User: The target is a winged helix-turn-helix domain-containing protein from Phycisphaerae.

Target sequence: MRETIGQAAGQIWHLLANTSEPINITDIPKRTKLTAQIAYQGLGWLAREEKIEYNQKGRSIWISLK

Starting nanobody, numbered sequentially along the chain: QVQLQESGGGLVQAGGSLRLSCAASGRTDDNYSMAWFRQTPGKEREFVAAIAWKNGKTLYADSVKGRLTISRGNAKNTVSLQMNVLKPDDTAVYYCAAFFIVNDEIEYYWGQGTQVTVSS

Folding the sequences together gives this model.
Amino acid sequence: MRETIGQAAGQIWHLLANTSEPINITDIPKRTKLTAQIAYQGLGWLAREEKIEYNQKGRSIWISLK
Amino acid sequence: QVQLQESGGGLVQAGGSLRLSCAASGRTDDNYSMAWFRQTPGKEREFVAAIAWKNGKTLYADSVKGRLTISRGNAKNTVSLQMNVLKPDDTAVYYCAAFFIVNDEIEYYWGQGTQVTVSS
Repeated sequence: MRETIGQAAGQIWHLLANTSEPINITDIPKRTKLTAQIAYQGLGWLAREEKIEYNQKGRSIWISLK
Repeated sequence: QVQLQESGGGLVQAGGSLRLSCAASGRTDDNYSMAWFRQTPGKEREFVAAIAWKNGKTLYADSVKGRLTISRGNAKNTVSLQMNVLKPDDTAVYYCAAFFIVNDEIEYYWGQGTQVTVSS
């Protein structure tokens, strides 16, 4: 099945909703089985919908739900 | 293997309401989410709403916020989508999805879809 930006956003949201800790942005593609391009587009969708926070910690970016 | 069955679609006048249901069978541990997506011809499948089963957290697309409500059903492993104040733009095939985390990675399953048609 072809991944869409909406499907990717749903998968990423599911991952974040079922963890108690922020997730490093670079781990999201592997954990969702998405290409990096599609995963980051899904993150962009969630960010545009104001559903996630980006927290920069040095050179790392950590994602959590708002 | 998980199987999903949608029901409740149909034809409705603008401003009307419909209630969709989705039942999951097969593997049903408690670490999953259920969601609704929709697709119109010629367009990509778009996210509508999701609910995490364990903690009840919900997510809605802004285009449906306030009109559509996702909830856990009374029956085991069911989810409902209450659709109020329907608009012609809501016309689509609505798909139920279930998302599981296995070994830190997502697995997902889709239903067959149910048609919702909103006439003006």

Model: All structures and binding effects discussed here come from prediction, not from laboratory measurement.

User: Does the nanobody bind more tightly with T58L, I101Y and E107S?

Model: No, predicted binding is essentially unchanged, so the starting design remains the incumbent. In CDR3, Y101 keeps the contact with target L15, adds H14 and hydrogen-bonds to R31. However, the binder's D104 loses its backbone hydrogen bond to R31, so gains and losses may cancel. Positions 58 and 107 have little target contact in either form.

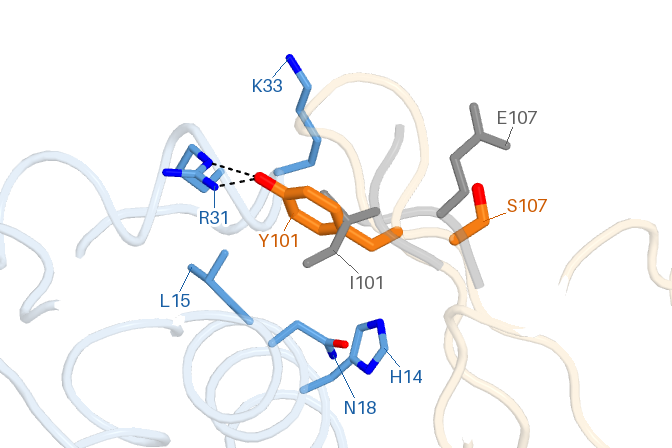
I101Y and E107S near target H14, L15, R31 and K33, with old side chains gray, new ones orange and target residues blue. Here and below, any dashes link polar atoms that lie close in one sampled model; the discussion ignores those that don't recur across predictions.

User: Do S33Q, I51W and E105Q make the binder stick better?

Model: No, predicted binding is worse, and no reliable complex emerges. In the incumbent, the small S33 of CDR1 hydrogen-bonds to target H14 and N18, while I51 only grazes W13 and E105 rests against R31 and K33. Glutamine or tryptophan may be too bulky, but no single replacement can be blamed.

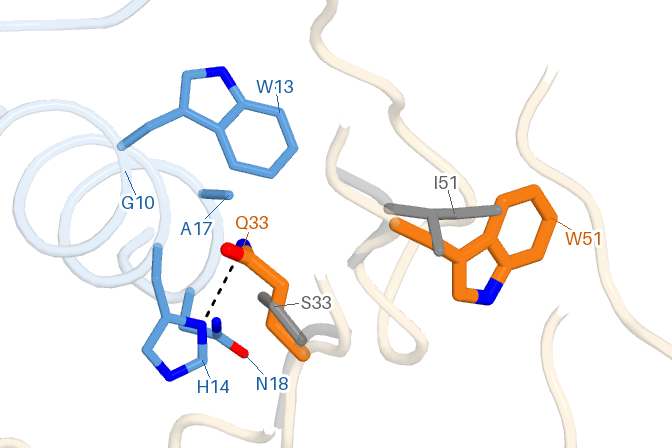
S33Q and I51W beside target W13, H14 and N18.

User: Are L59V and I106R likely to hurt the interaction?

Model: No, it is predicted to stay about the same, and the incumbent stands. The shorter V59 in CDR2 keeps target W13 and K51 but loses L46. R106 in CDR3 trades isoleucine's contacts with target Q11, H14, R31 and T32 for a salt bridge to E3 and contact with L34, apparently without net benefit.

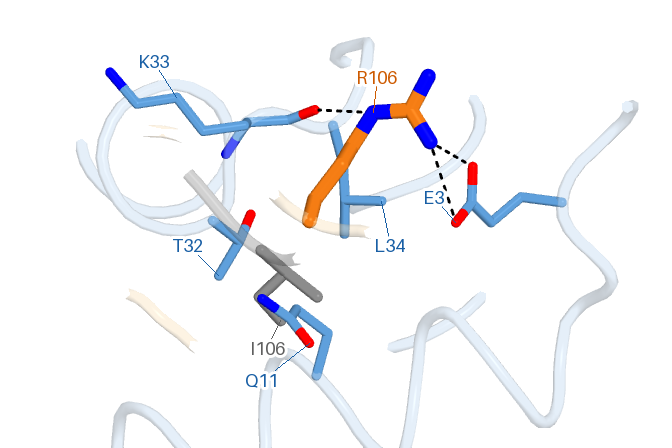
I106R near target E3, Q11, T32, K33 and L34, with the old binder laid onto the new pose.

User: How does the variant with K54I and F99W stack up against the incumbent?

Model: Ahead of it in predicted binding, so both carry forward. W99 in CDR3 retains phenylalanine's contacts with target Q11 and H14 and extends to G10. Glycine has no side chain, which plausibly leaves room for a broad ring against the helix. I54 in CDR2 brushes target N18, where lysine had no lasting contact. Either replacement could contribute.

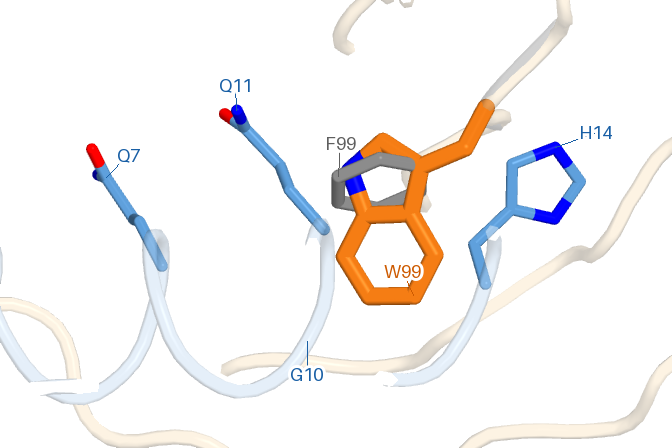
F99W against target Q7, G10, Q11 and H14.

User: Give me a call on Y32F, A52E, I101L and E105D: keep, cut or indifferent?

Model: Cut; predicted binding is far worse, with no dependable placement of the binder. A52 in CDR2 normally sits against target W13, and putting a larger, charged glutamate there is a plausible cause. But the other replacements also alter residues facing the target, around H14, L15 and R31, so the cause is unresolved.

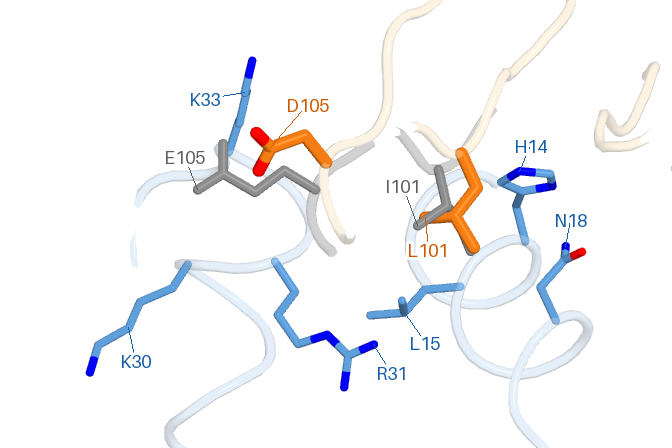
I101L and E105D near target H14, L15, R31 and K33.

User: Should the A50T variant bind worse than the incumbent?

Model: Yes, far worse in the prediction, which no longer settles on a credible complex. A50 in CDR2 lies directly against target W13. Threonine adds only a methyl and a hydroxyl, which suggests there is almost no spare room beside that ring.

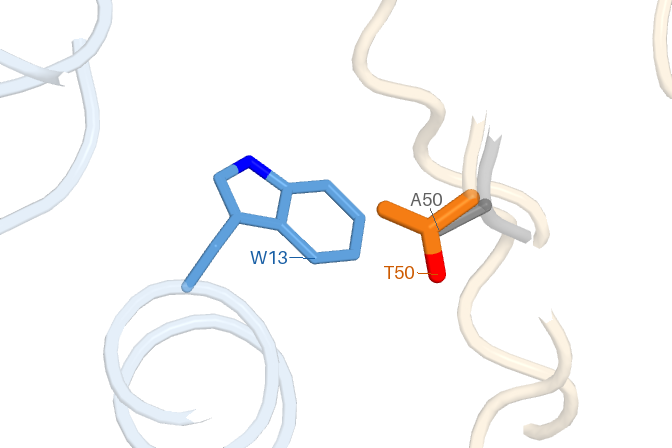
A50T next to target W13.

User: With N31S, T58L and E105P, does the binder hold the target more tightly?

Model: No, modelled binding is weaker. Positions 31 and 58 stay peripheral. P105 touches target R31, T32 and K33, but its neighbours suffer: D104 loses its backbone hydrogen bond to target R31, and I106 loses Q11 and T32. Proline's rigid backbone may distort this stretch of CDR3.

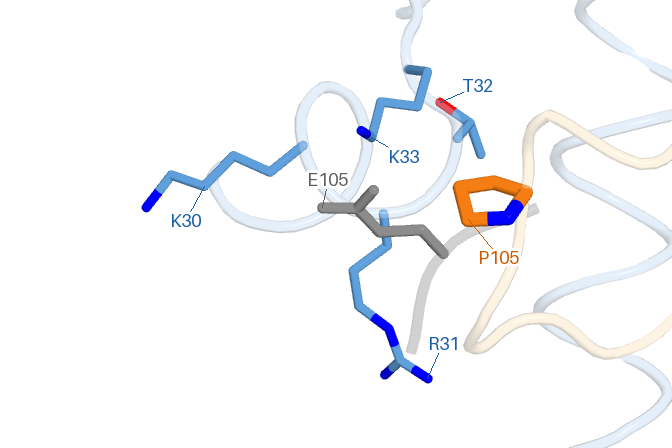
E105P alongside target K30, R31, T32 and K33.

User: Does Y32V improve the binder's grip?

Model: Yes, predicted binding improves, and this variant becomes the incumbent. The CDR1 tyrosine only skims target H14 and N18, and valine skims just H14, so the contacts do not explain the gain.

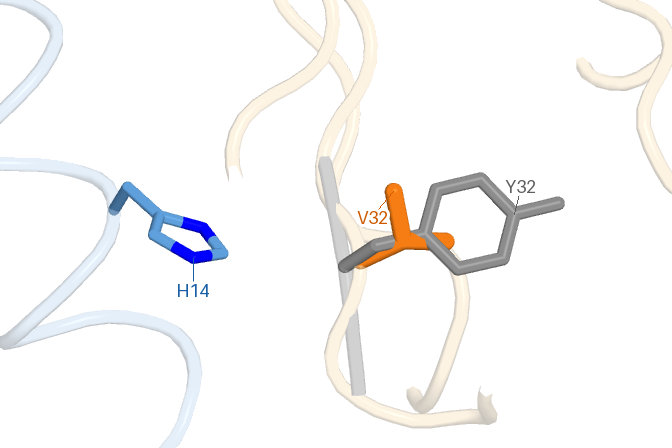
Y32V near target H14.

User: Is I101L on its own likely to hurt?

Model: Yes, it is predicted to weaken binding. The binder's isoleucine touches both H14 and L15 of the target, whereas leucine keeps only H14. The two side chains are the same size, so the position of the branch probably decides whether that hydrophobic contact with L15 forms.

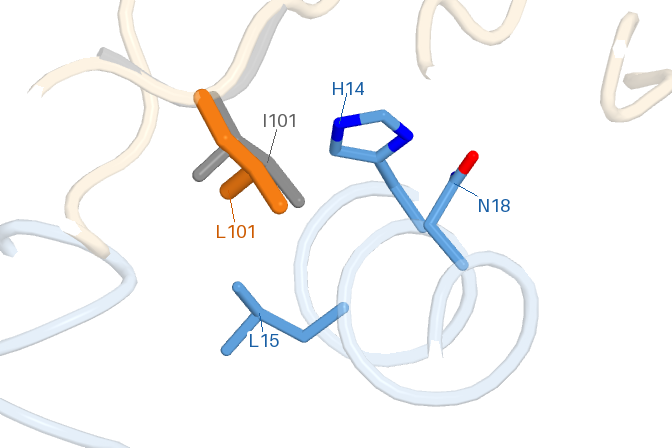
I101L beside target H14, L15 and N18.

User: Where does Y108P stand against the incumbent?

Model: Far behind in predicted binding. Y108 in CDR3 hydrogen-bonds to target E3 and leans on Q11. Proline loses the bond and scarcely reaches Q11, and the binder's F47 also loses target W45. That distant change suggests a shift in how the binder sits, perhaps because proline constrains the loop.

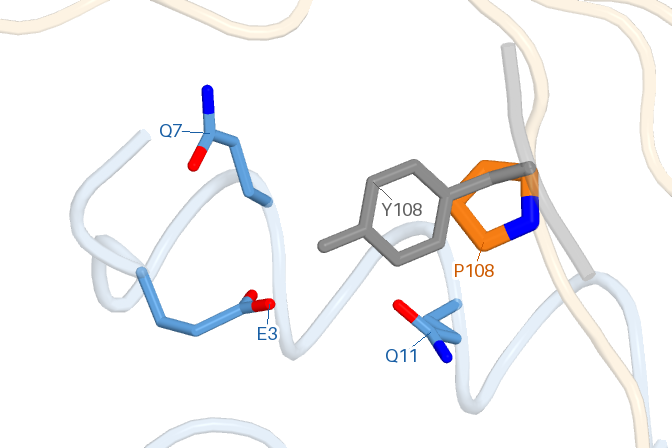
Y108P near target E3, Q7 and Q11.

User: Keep, cut or indifferent on I106V?

Model: Keep; computed binding improves, making this the incumbent. Valine preserves the contacts with target Q11, H14, L15 and T32 and the backbone-to-backbone hydrogen bond with R31, and adds a backbone hydrogen bond to K33. Being one carbon smaller may let it settle more snugly.

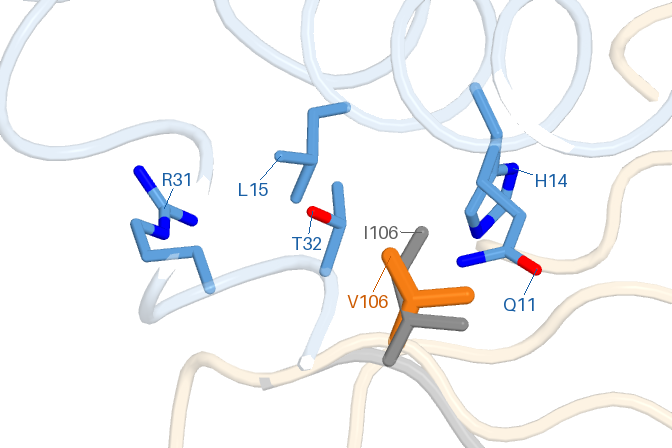
I106V among target Q11, H14, L15, R31 and T32.

User: Should K57R, F100L, D104E and Y108F together bind worse?

Model: Yes, they are predicted to bind far worse. R57 in CDR2 gains firmer contact with target L65 and a hydrogen bond to the K66 backbone. However, the longer E104 loses aspartate's salt bridge with target R31, and F108 lacks the hydroxyl that bonded to E3. Position 100 remains marginal. The lost polar contacts may matter, though none is isolated.

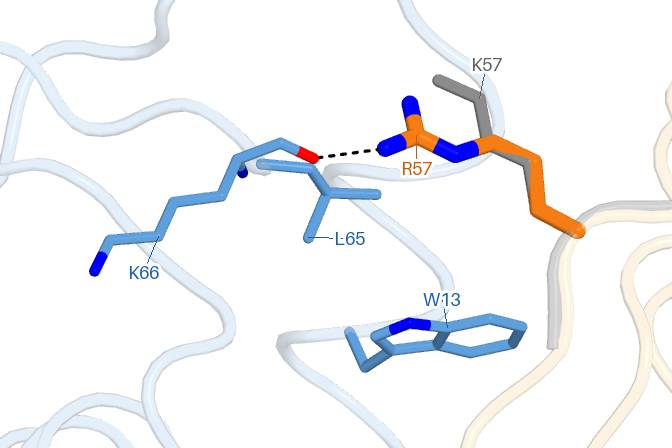
K57R near target W13, L65 and K66.

User: Is binding tighter with just K57R and F100Q?

Model: No, the prediction is weaker binding. R57 again reaches target L65 and the K66 backbone, while Q100, like phenylalanine, only grazes H14. In the binder's framework, W110 gains target M1 and F37 loses G6. These contacts offer no clear reason for the decline.

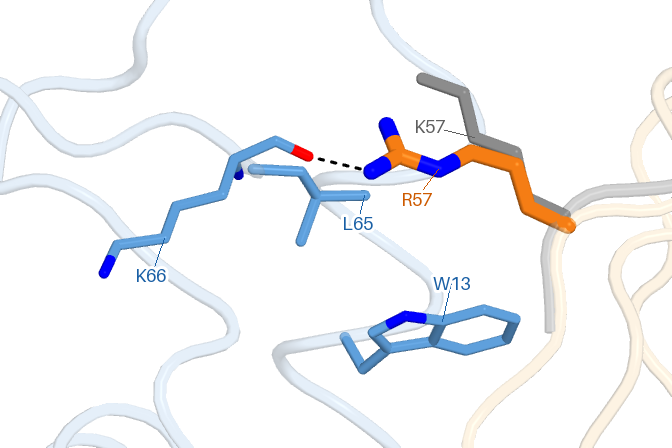
K57R with target W13, L65 and K66.

User: Does F100Q alone make the binder stick better?

Model: No, predicted binding is worse, so it could account for the previous result without R57 being at fault. Both side chains make only glancing contact with target H14. Phenylalanine might support the CDR3 loop in this incumbent, but the interface does not show why it matters.

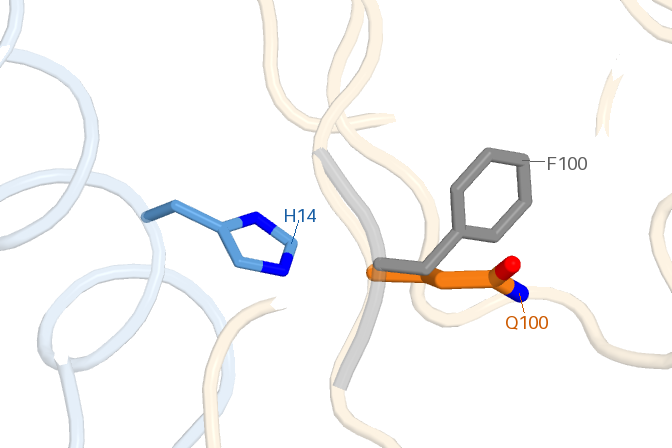
F100Q near target H14.

User: Are I51V, L59A, I101A and E105P likely to harm the interaction?

Model: Yes, the predicted harm is large. V51 stays peripheral, but A59 loses target W45, and A101 gives up side-chain contact with H14 and L15, making only a backbone hydrogen bond to H14. P105 loses target R31, and the binder's D104 again loses its backbone bond to that arginine. Reduced hydrophobic contact and an altered loop probably combine.

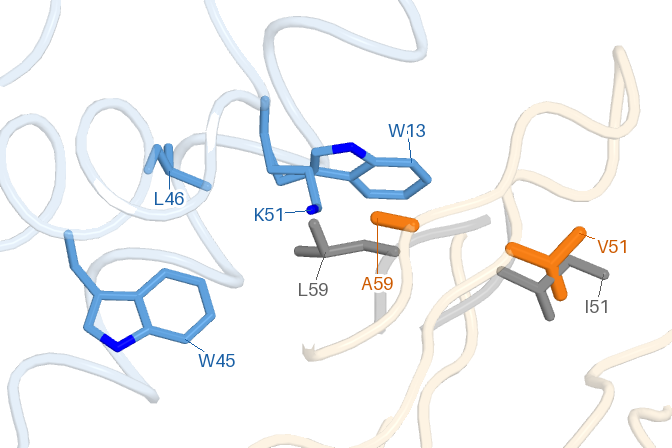
L59A and I51V near target W13, W45, L46 and K51.

User: How do N31S, K57R, E105L and Y108T compare with the incumbent?

Model: They come out ahead in the prediction, and all carry forward. The backbone hydrogen bond from binder position 31 moves from target H14 to N18, R57 engages L65 and the K66 backbone, and binder K65 gains a salt bridge with target E49. L105 lies against target R31, whose long side chain offers nonpolar surface. T108 gives up the bond to target E3, so that bond is evidently dispensable here. The credit belongs to the set.

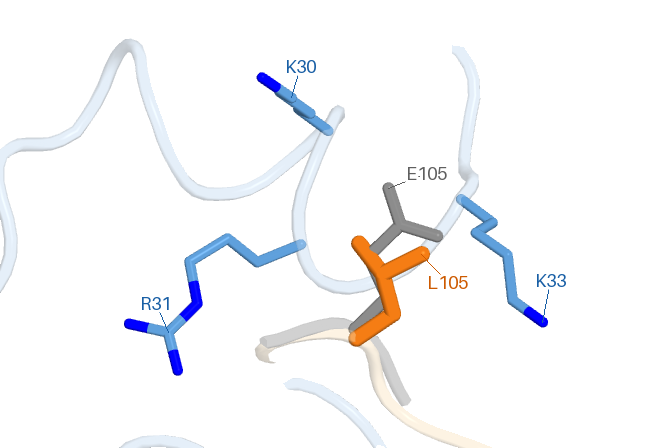
E105L beside target K30, R31 and K33.

User: What is the call on S33A?

Model: Cut; predicted binding is far worse, and the binder has no trustworthy position on the target. S33 nestles against target H14 and hydrogen-bonds to it. Alanine removes only the hydroxyl, which points to that bond as an anchor.

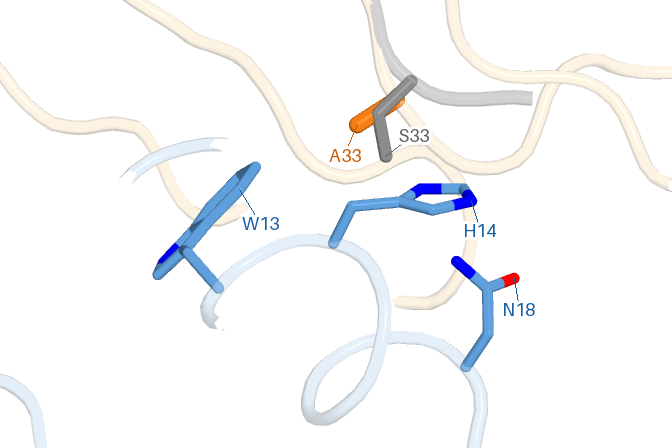
S33A near target W13, H14 and N18, with the variant laid onto the earlier design's pose.

User: Should the variant with N55K, T58L, L59P and L105I bind worse than the incumbent?

Model: Yes, much worse by prediction. L59 touches target W13, W45, L46 and K51; proline holds none of them, and positions 55 and 58 lose their light contacts too. I105 adds target K33 and binder I54 gains contacts, but framework F47 loses G6 and W45. Proline may disrupt the CDR2 strand, although it is not tested alone.

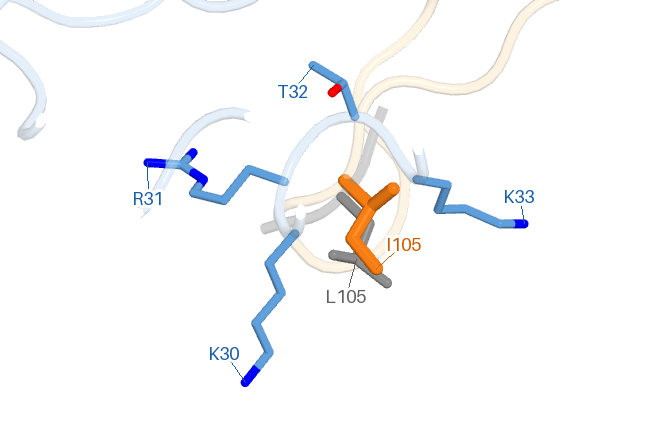
L105I next to target K30, R31, T32 and K33.

User: Do V32L, T58I and F100Q give tighter binding?

Model: Yes, predicted binding is tighter, and all are kept. The replaced positions still only brush target H14 or W13, so the effect seems indirect. Binder I54 and I101 gain contact with target N18, while W99 loses its backbone bond to H14 and binder K65 its salt bridge. F100Q is unfavourable alone in an earlier incumbent, so either its effect depends on context or its companions outweigh it.

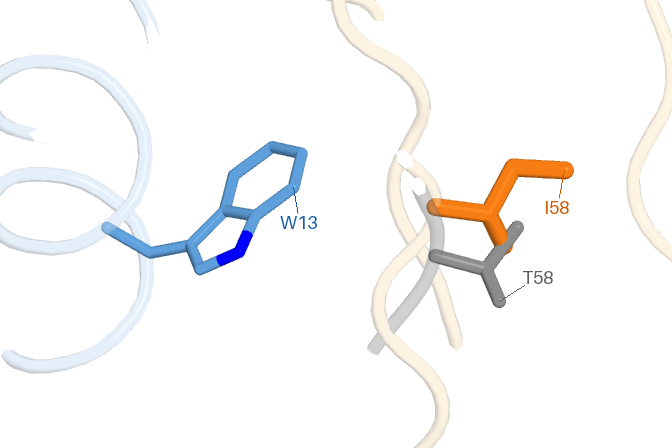
T58I near target W13.

User: Which design is best overall, and what does this target want?

Model: That last variant is the best, with far better predicted binding than the start and a confidently modelled interface.

Final sequence: QVQLQESGGGLVQAGGSLRLSCAASGRTDDSLSMAWFRQTPGKEREFVAAIAWINGRILYADSVKGRLTISRGNAKNTVSLQMNVLKPDDTAVYYCAAWQIVNDLVETYWGQGTQVTVSS

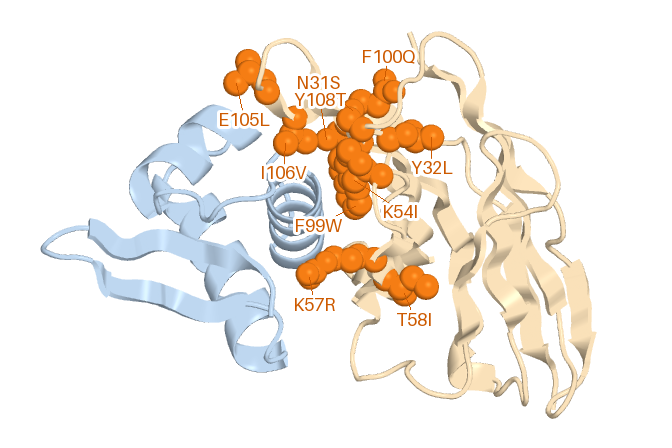
The final complex, with the target pale blue, the binder pale orange and side chains that differ from the start as orange spheres.

The predictions favor a close fit around the target helix bearing G10, Q11, W13, H14 and L15. On the binder, that means serine at 33 to hydrogen-bond with H14, and alanine at 50, and probably 52, to leave room for W13. They favor branched hydrophobic residues at 101 and 106, isoleucine and valine respectively, against H14 and L15. Tryptophan at 99 over G10 and arginine at 57 reaching L65 and K66 also fit, though both arrive with other replacements.

Around target R31, the favored designs retain D104's salt bridge and the backbone hydrogen bond from binder position 106. Binder L59 covers target W13 and K51, and framework F37 and F47 cover G6, Q7 and W45.

The predictions argue against enlarging A50, removing the S33 hydroxyl, putting leucine at 101 or placing proline at 108. Proline at 59 or 105 also appears only in variants predicted to bind worse. Lightly touching positions such as 32 and 100 can still shift predicted binding, so replacements there need judging in context.